# Nanobody substitutions against a DUF4160 domain-containing protein

The target, a DUF4160 domain-containing protein: MPTIRGFEKKKGFRFFFTSHDRGEEPHIHAEGSGGIMKVLLKDLSVEYSRGLTYSEERKILEIVERNRGFFIEEWRKFFKEK

The starting nanobody, numbered sequentially like the target: QVQLVESGGGLVQAGGSLRLSCTASGYGFIPVTMAWYRQAPGKERELVAAIRISKKTNYADSVKGRFTISRDNTKNTVSLQMDSLKPEDTAVYYCNAQNHYKKRGGEPDFWGQGTQVTVSS

Structure prediction before any mutation:
């Protein structure tokens, strides 16, 4: 099982990344309502989205953008990157 | 597919106000950043103001304190309130919206047709 770095739920969504993400471009996974979304932290581009409504995708992107700096910082700590 | 429709341009005297509006439409489109650019005759297009989906804003120095950008994320509408207008604000103003899916080969952003703003002395 991968090691998971999860964050406090925000508006019903769980944000996380895992040890399987090592070496990839910094990103965050978001899940809710049985769906999942992968968002790149550089420019908020969506790598993929499955099982989420338009409204859910919009809310996730808003949350990720608001917390972008925090998620990048946490990514660097978790993977020990500069 | 994705359309940006601008409105609110026109002729106004110096010191006056105008409010520009732009609505982005398209299946599944979520504009991550919406912005206003302007281009005066013989000049390069320049950023006026941008607003991110989180509502964080960025303004050109020449418009700080006079222009206010805002957005409605449910309607994908961006507005630019332009107060204390000067003749040097005369330009065609363009709405811009950044795509949330920037996959290889995908369109990175979209532009409106432009709306003329003319500020007379």
């Amino acid at each position: 099982m991968p090691t998971i770095r999860g964050f406090e739920k925000k508006k019903g969504f769980r944000f996380f990344f895992t040890s399987h993400d090592r070496g990839e471009e910094p990103h965050i996974h978001a899940e809710g309502s049985g769906g999942i979304m992968k968002v790149l932290l550089k420019d908020l581009s969506v790598e993929y989205s499955r099982g989420l409504t338009y409204s859910e995708e919009r809310k996730i992107l808003e949350i990720v953008e608001r917390n972008r700096g925090f998620f990048i910082e946490e990514w660097r700590k978790f993977f020990k990157e500069k | 597919q994705v359309q940006l429709v601008e409105s609110g341009g026109g002729l106004v005297q110096a010191g006056g106000s105008l409010r520009l509006s732009c609505t982005a439409s398209g299946y599944g489109f979520i504009p991550v950043t919406m912005a206003w650019y302007r281009q005066a005759p013989g000049k390069e297009r320049e950023l006026v103001a941008a607003i991110r989906i989180s509502k964080k804003t960025n303004y050109a120095d020449s418009v700080k304190g006079r222009f206010t950008i805002s957005r409605d994320n449910t309607k994908n509408t961006v507005s630019l309130q332009m107060d204390s207008l000067k003749p040097e604000d005369t330009a065609v103003y363009y709405c811009n919206a950044q795509n949330h899916y920037k996959k290889r080969g995908g369109e990175p952003d979209f532009w409106g047709q432009g709306t003329q703003v003319t500020v007379s002395s």

Every structure and binding outcome here is computed, with no experimental measurement behind it.

## CDR1 and the target helix

Is asparagine in place of Gly28, with aspartate in place of Ile30 and asparagine in place of Gln98, a gain-of-affinity combination? Ile30 rests on target Tyr54, Glu57, Arg58 and Leu61; Gly28 grazes target Tyr54, and Gln98 target Asp43.

Prediction: No, affinity falls sharply from the starting design, and no reliable pose emerges. A negative charge probably sits badly beside target Leu61 and Glu57.

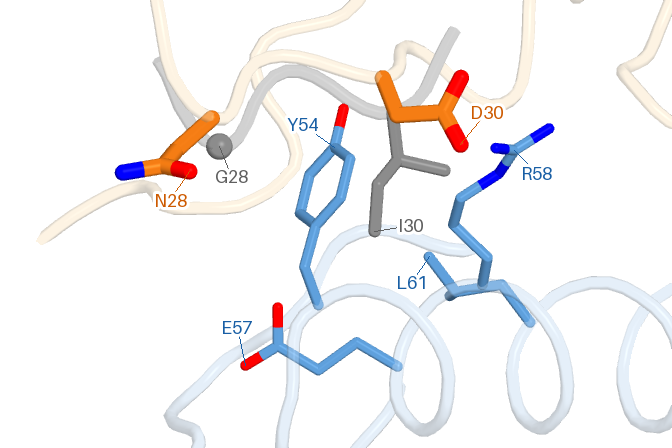
Aspartate in place of Ile30 and asparagine in place of Gly28 near target Tyr54, Glu57, Arg58 and Leu61, with old side chains gray, new ones orange and target residues blue. Each close-up shows one of several predicted models, with close polar atoms joined by dashes; only those that persist from model to model count as bonds in the text.

What do leucine in place of Phe29, serine in place of Ile30 and alanine in place of Ser54 do to binding? Phe29's backbone hydrogen-bonds to target Tyr54, Ile30 covers the helix patch, and Ser54 hydrogen-bonds to target Glu65 and touches Arg66.

Prediction: They impair it. Ser30 reaches only target Arg58, and binder positions 29 and 76 lose their bonds to target Tyr54. Ala54 keeps its backbone bond to target Glu65, and Ile53 gains one. Lost nonpolar contact at position 30 is a plausible cause.

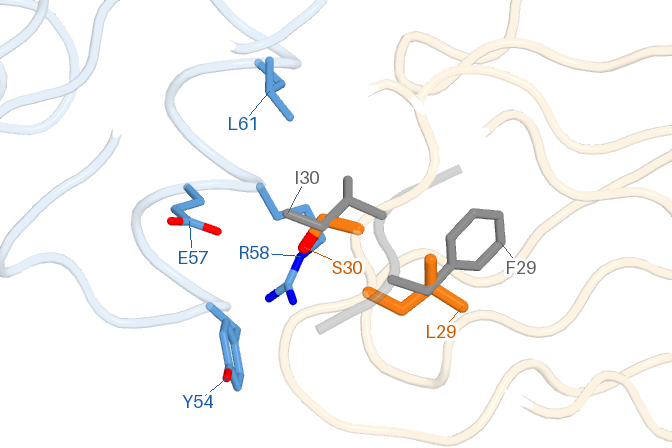
Serine in place of Ile30 and leucine in place of Phe29, near target Tyr54, Glu57, Arg58 and Leu61.

Is the binder improved by threonine in place of Ile30 and tryptophan in place of Tyr101? Ile30 occupies the helix patch, while Tyr101 lies against target Val46.

Prediction: It appears not; binding worsens greatly and placement becomes uncertain. Threonine's hydroxyl may suit the patch poorly, or tryptophan may be too bulky.

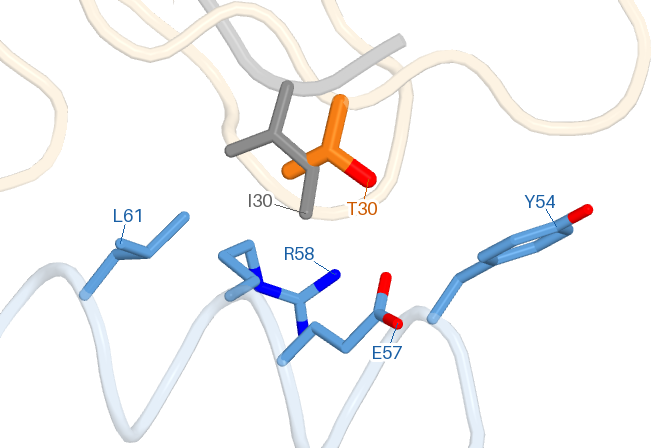
Threonine in place of Ile30, beside target Tyr54, Glu57, Arg58 and Leu61.

Do valine in place of Ile30, alanine in place of Ser54 and isoleucine in place of Lys56 improve complementarity? Ile30 holds the same patch, Ser54 bonds to target Glu65, and Lys56 only brushes target Glu65 and Arg66.

Prediction: Yes, binding improves, and this mutant becomes the running best. Val30 keeps all of isoleucine's partners, and Ile56 settles against target Glu65. New backbone bonds join Ile53 to target Glu65 and Lys102 to target Val46, though Phe29 loses its bond. Staying nonpolar at position 30 while adding contact elsewhere may explain the gain.

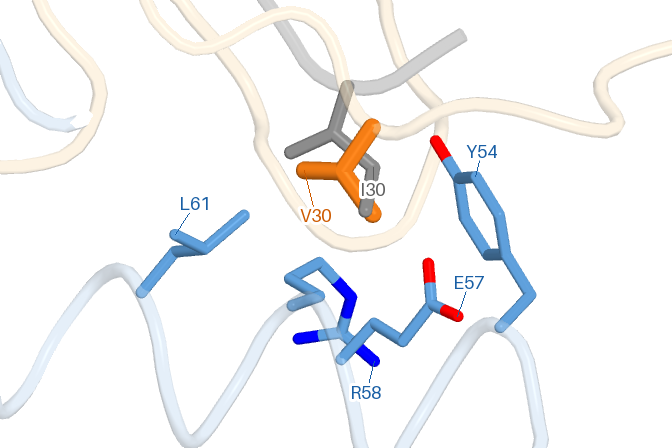
Valine in place of Ile30, beside target Tyr54, Glu57, Arg58 and Leu61.

## CDR2 around target Glu65

Phenylalanine in place of Tyr27, proline in place of Ile53 and tyrosine in place of Ala54 would impair recognition: true? Tyr27 has no stable contact. Ile53 touches target Leu61, Glu62 and Glu65, and both it and Ala54 bond to that last glutamate through their backbones.

Prediction: True, severely, leaving no dependable pose. Proline has no backbone NH to donate, and tyrosine may crowd the loop.

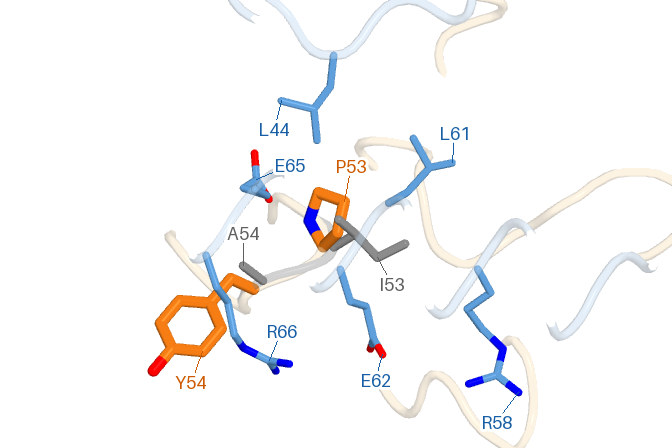
Tyrosine in place of Ala54 and proline in place of Ile53, overlaid on the earlier pose near target Leu61, Glu62, Glu65 and Arg66.

Say we put methionine in place of Val30, arginine in place of Ile53 and serine in place of His100: gain, loss or no real change? Val30 and Ile53 both lean on the target helix, and His100 pairs backbones with target Val46.

Prediction: A large loss, with the complex unresolved. Long, flexible side chains may fit badly where compact, branched ones sat.

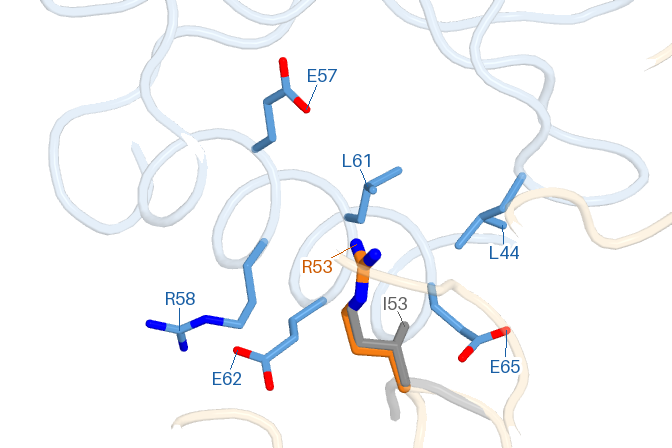
Arginine in place of Ile53, overlaid on the earlier pose near target Leu61, Glu62 and Glu65.

Does affinity rise with phenylalanine in place of Val32 and alanine in place of Ile53? Val32 meets target Leu44 and Leu61; Ile53 meets target Leu61, Glu62 and Glu65.

Prediction: No, it drops steeply, and the binder finds no clear position. The ring may overfill one space while alanine leaves another empty.

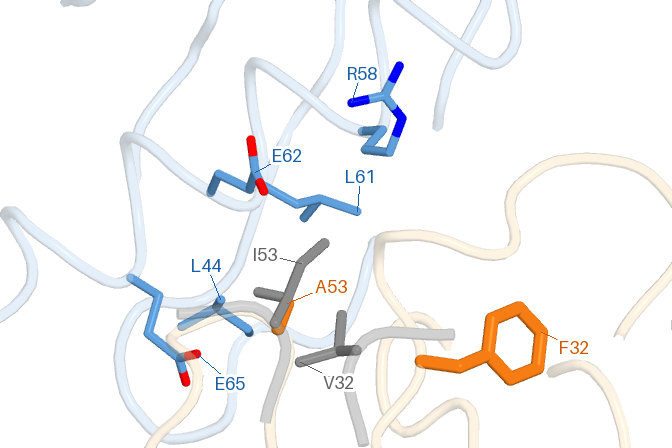
Alanine in place of Ile53 and phenylalanine in place of Val32, overlaid on the earlier pose near target Leu44, Leu61 and Glu65.

## The CDR1 rim and neighboring loops

How do threonine in place of Gly28 and methionine in place of Pro31 affect binding? The old residues just skim target Glu57 and Tyr54, respectively.

Prediction: They enhance it, giving a new running best. Neither new residue touches the target steadily, so their contacts do not explain the gain; altered loop shape is one possibility.

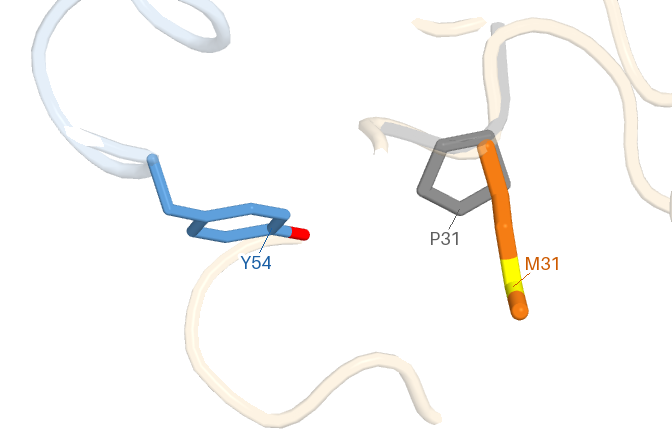
Methionine in place of Pro31, with target Tyr54.

Is the binder better with glutamate in place of Phe29, isoleucine in place of Val30 and lysine in place of Ala54? Phe29 grazes target Tyr54, Val30 fills the helix patch, and Ala54 bonds to target Glu65.

Prediction: It appears not; binding is far weaker, without a trustworthy pose. Isoleucine fitted in the starting design, which casts suspicion on the new charges without clearing it here.

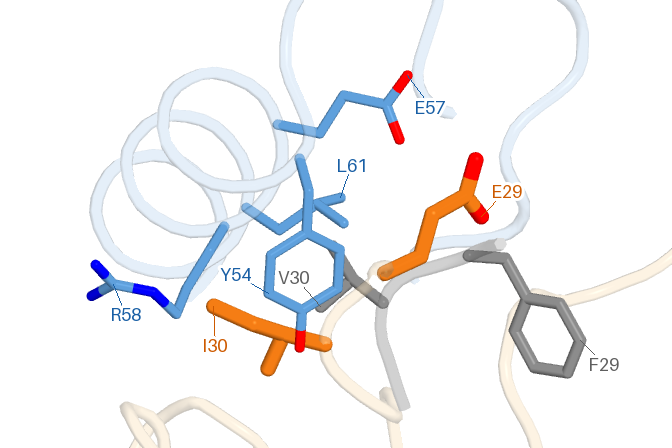
Isoleucine in place of Val30 and glutamate in place of Phe29, overlaid on the earlier pose near target Tyr54, Glu57, Arg58 and Leu61.

Do histidine in place of Phe29 and proline in place of Arg52 make a better fit? Phe29 is marginal at target Tyr54, while Arg52 forms a salt bridge with target Glu65.

Prediction: No, binding worsens markedly and docking is uncertain. Proline cannot supply the salt bridge and may distort CDR2.

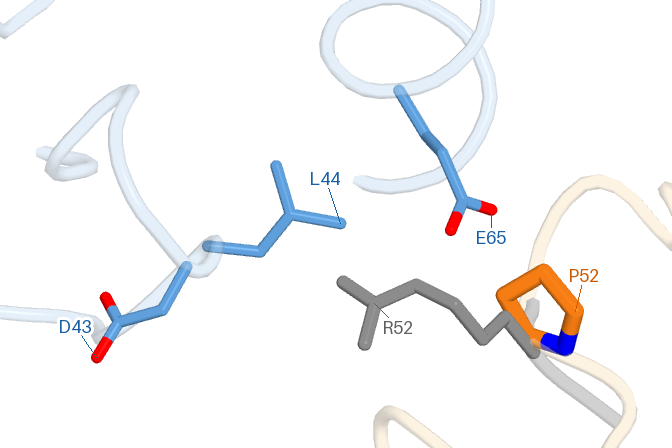
Proline in place of Arg52, with target Asp43, Leu44 and Glu65.

## The target's strand and helix together

Threonine in place of Arg52, serine in place of Ala54, and asparagine in place of both His100 and Pro108 would impair recognition: true? Arg52 and Ala54 grip target Glu65, His100 bonds to the backbones of target Asp43 and Val46, and Pro108 has no lasting contact.

Prediction: True, recognition suffers. Thr52 and Ser54 hydrogen-bond to target Glu65, but the salt bridge and Ile53's backbone bond disappear. Asn100 keeps its bond to target Val46 and touches Ser45, but loses Asp43. Neutral hydroxyls may not make up for arginine's charge.

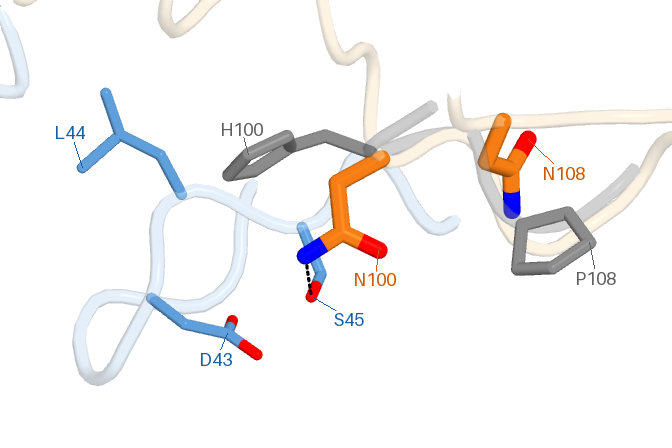
Asparagine in place of His100 and Pro108, with target Asp43, Leu44 and Ser45.

Suppose we introduce tyrosine in place of Phe29 and threonine in place of Asn99: gain, loss or no real change? Phe29 brushes target Tyr54, and Asn99 has no steady partner.

Prediction: No real change, so the running best stays. The new residues remain equally peripheral, which may explain the tolerance, although Asn73 loses a bond to target Glu62 and Tyr101 its contact with target Met37.

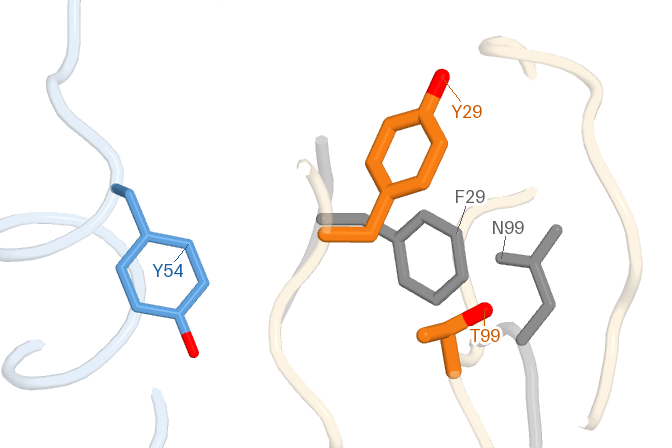
Tyrosine in place of Phe29 and threonine in place of Asn99, with target Tyr54.

Do threonine in place of Ile53 and tyrosine in place of Arg104 increase affinity? Ile53 lies against target Glu62 and bonds to Glu65; Arg104 makes no stable contact.

Prediction: No, affinity is greatly reduced, with no settled pose. Threonine keeps the branching but loses nonpolar surface, which may matter; Arg104 could also contribute indirectly.

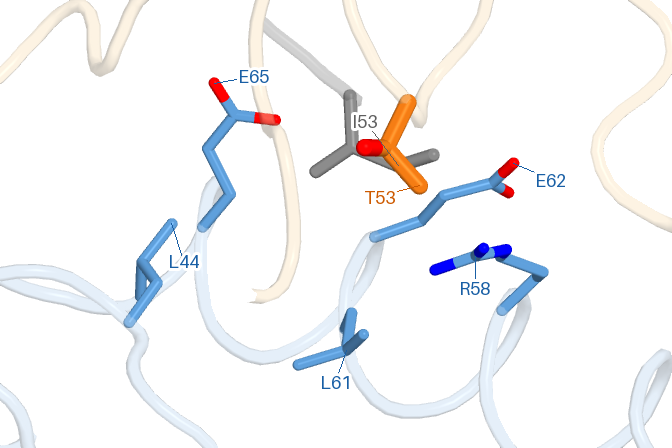
Threonine in place of Ile53, near target Leu61, Glu62 and Glu65.

What happens to binding with leucine in place of both Ile53 and Tyr101? Ile53 sits on target Glu62 and Glu65. Tyr101 now touches target Met37, Val46 and Glu57, hydrogen-bonding to the last.

Prediction: It is badly impaired, and the pose is unreliable. Leu101 cannot make tyrosine's hydroxyl bond, and Leu53 branches differently from isoleucine; either could be responsible.

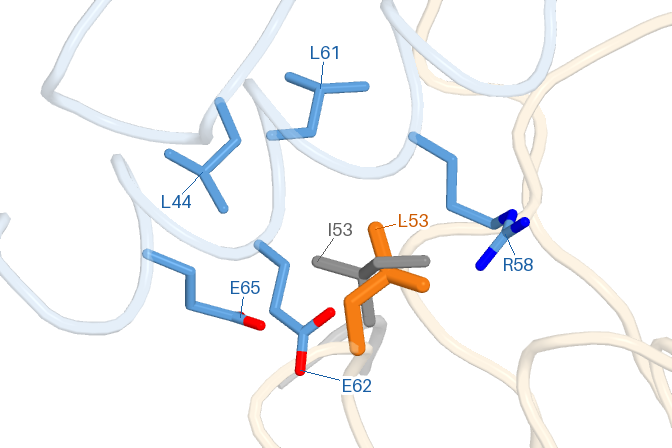
Leucine in place of Ile53, near target Leu61, Glu62 and Glu65.

Is the binder improved by isoleucine in place of Val30 and threonine in place of Arg104? Val30 contacts target Tyr54, Glu57, Arg58 and Leu61, while Arg104 has no regular partner.

Prediction: It appears not; binding is much worse. Yet Ile30 touches the same residues and Thr104 stays uninvolved, so the contacts leave this unexplained. Both mutants lacking Arg104 fare poorly, but neither isolates it.

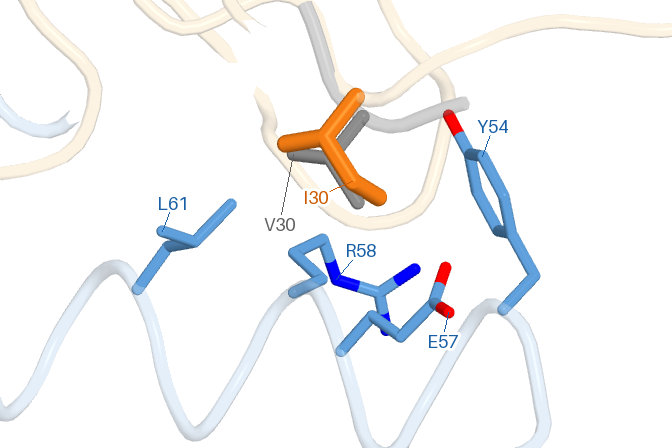
Isoleucine in place of Val30, beside target Tyr54, Glu57, Arg58 and Leu61.

Do aspartate in place of Ala54 and proline in place of Lys102 improve complementarity? Ala54 bonds to target Glu65. Lys102 touches target Ser45, pairs backbones with Val46 and forms a salt bridge with Glu47.

Prediction: No, binding deteriorates heavily, and no convincing complex forms. Aspartate probably repels target Glu65, while proline removes both lysine's charge and its backbone NH.

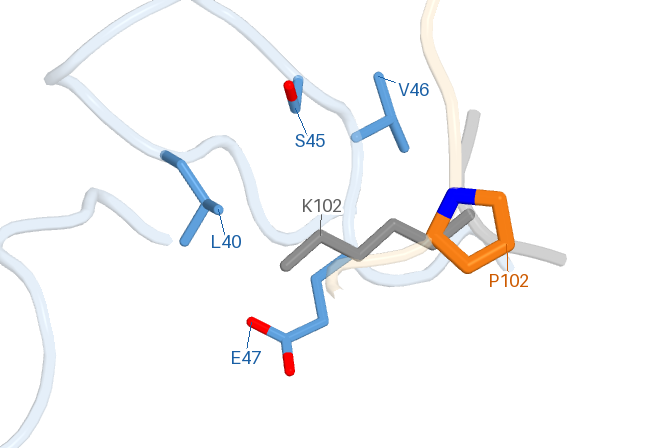
Proline in place of Lys102, with target Leu40, Ser45, Val46 and Glu47.

Leucine in place of Tyr27, tyrosine in place of Phe29, and asparagine in place of both His100 and Pro108 would impair recognition: true? Tyr27 now rests on target Tyr54, which Phe29 grazes. His100 bonds to target Asp43 and Val46, and Pro108 has no steady contact.

Prediction: Not true; recognition improves, and this mutant becomes the running best. Leu27 still lies against target Tyr54, and Tyr29 and Asn108 stay peripheral. Asn100 retains histidine's bonds and adds contact with target Ser45, which may help. Both asparagines also appeared in a weaker mutant that lacked Arg52, so context seems to matter.

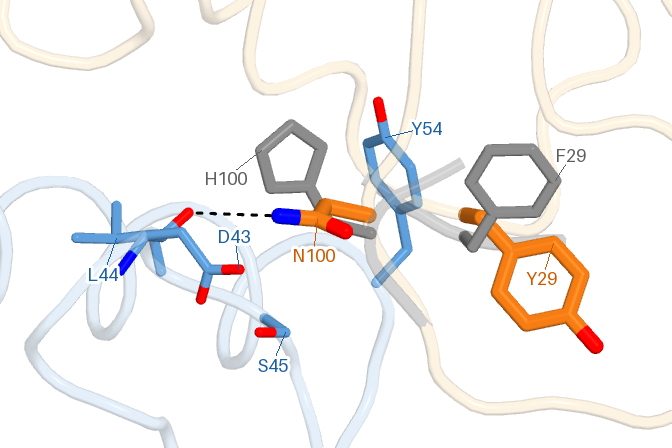
Asparagine in place of His100 and tyrosine in place of Phe29, with target Asp43, Leu44, Ser45 and Tyr54.

## What the target wants

This last mutant is the overall best, with a confidently modelled interface and far better predicted binding than the start. It carries Leu27, Thr28, Tyr29, Val30, Met31, Ala54, Ile56, Asn100 and Asn108.

Its sequence: QVQLVESGGGLVQAGGSLRLSCTASGLTYVMVTMAWYRQAPGKERELVAAIRIAKITNYADSVKGRFTISRDNTKNTVSLQMDSLKPEDTAVYYCNAQNNYKKRGGENDFWGQGTQVTVSS

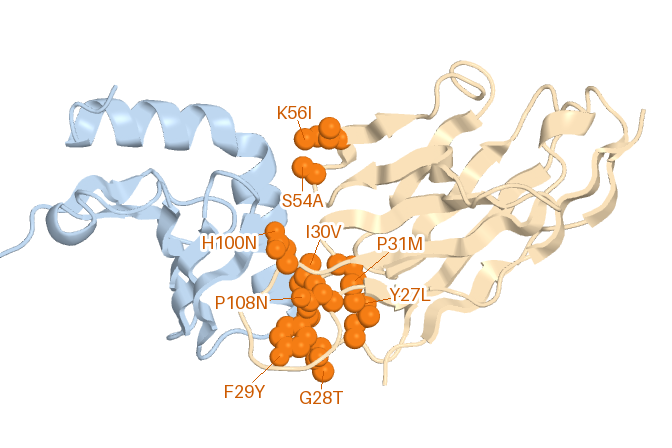
The final complex, with the target pale blue, the binder pale orange and side chains that differ from the start as orange spheres.

On the target helix, the predictions favor a compact nonpolar side chain at binder position 30, preferably valine, against target Tyr54, Glu57, Arg58 and Leu61. Binder Leu27 and framework Asn76 also engage target Tyr54, and framework Asn73 touches target Arg58.

Around target Glu65, they favor positively charged Arg52, branched Ile53, small Ala54 and nonpolar Ile56, with the backbones of 53 and 54 free to hydrogen-bond. Along the target strand, they favor polar Asn100 and Lys102 pairing backbones with target Val46, and Tyr101 offering a ring to target Met37 and Val46 and a hydroxyl to Glu57.

Substitutions were always tested in groups, so individual blame remains an inference. Still, the predictions argue against polar or long residues at binder position 30, any tested replacement of Ile53 or Tyr101, bulk or charge at 54, and proline at 52, 53 or 102.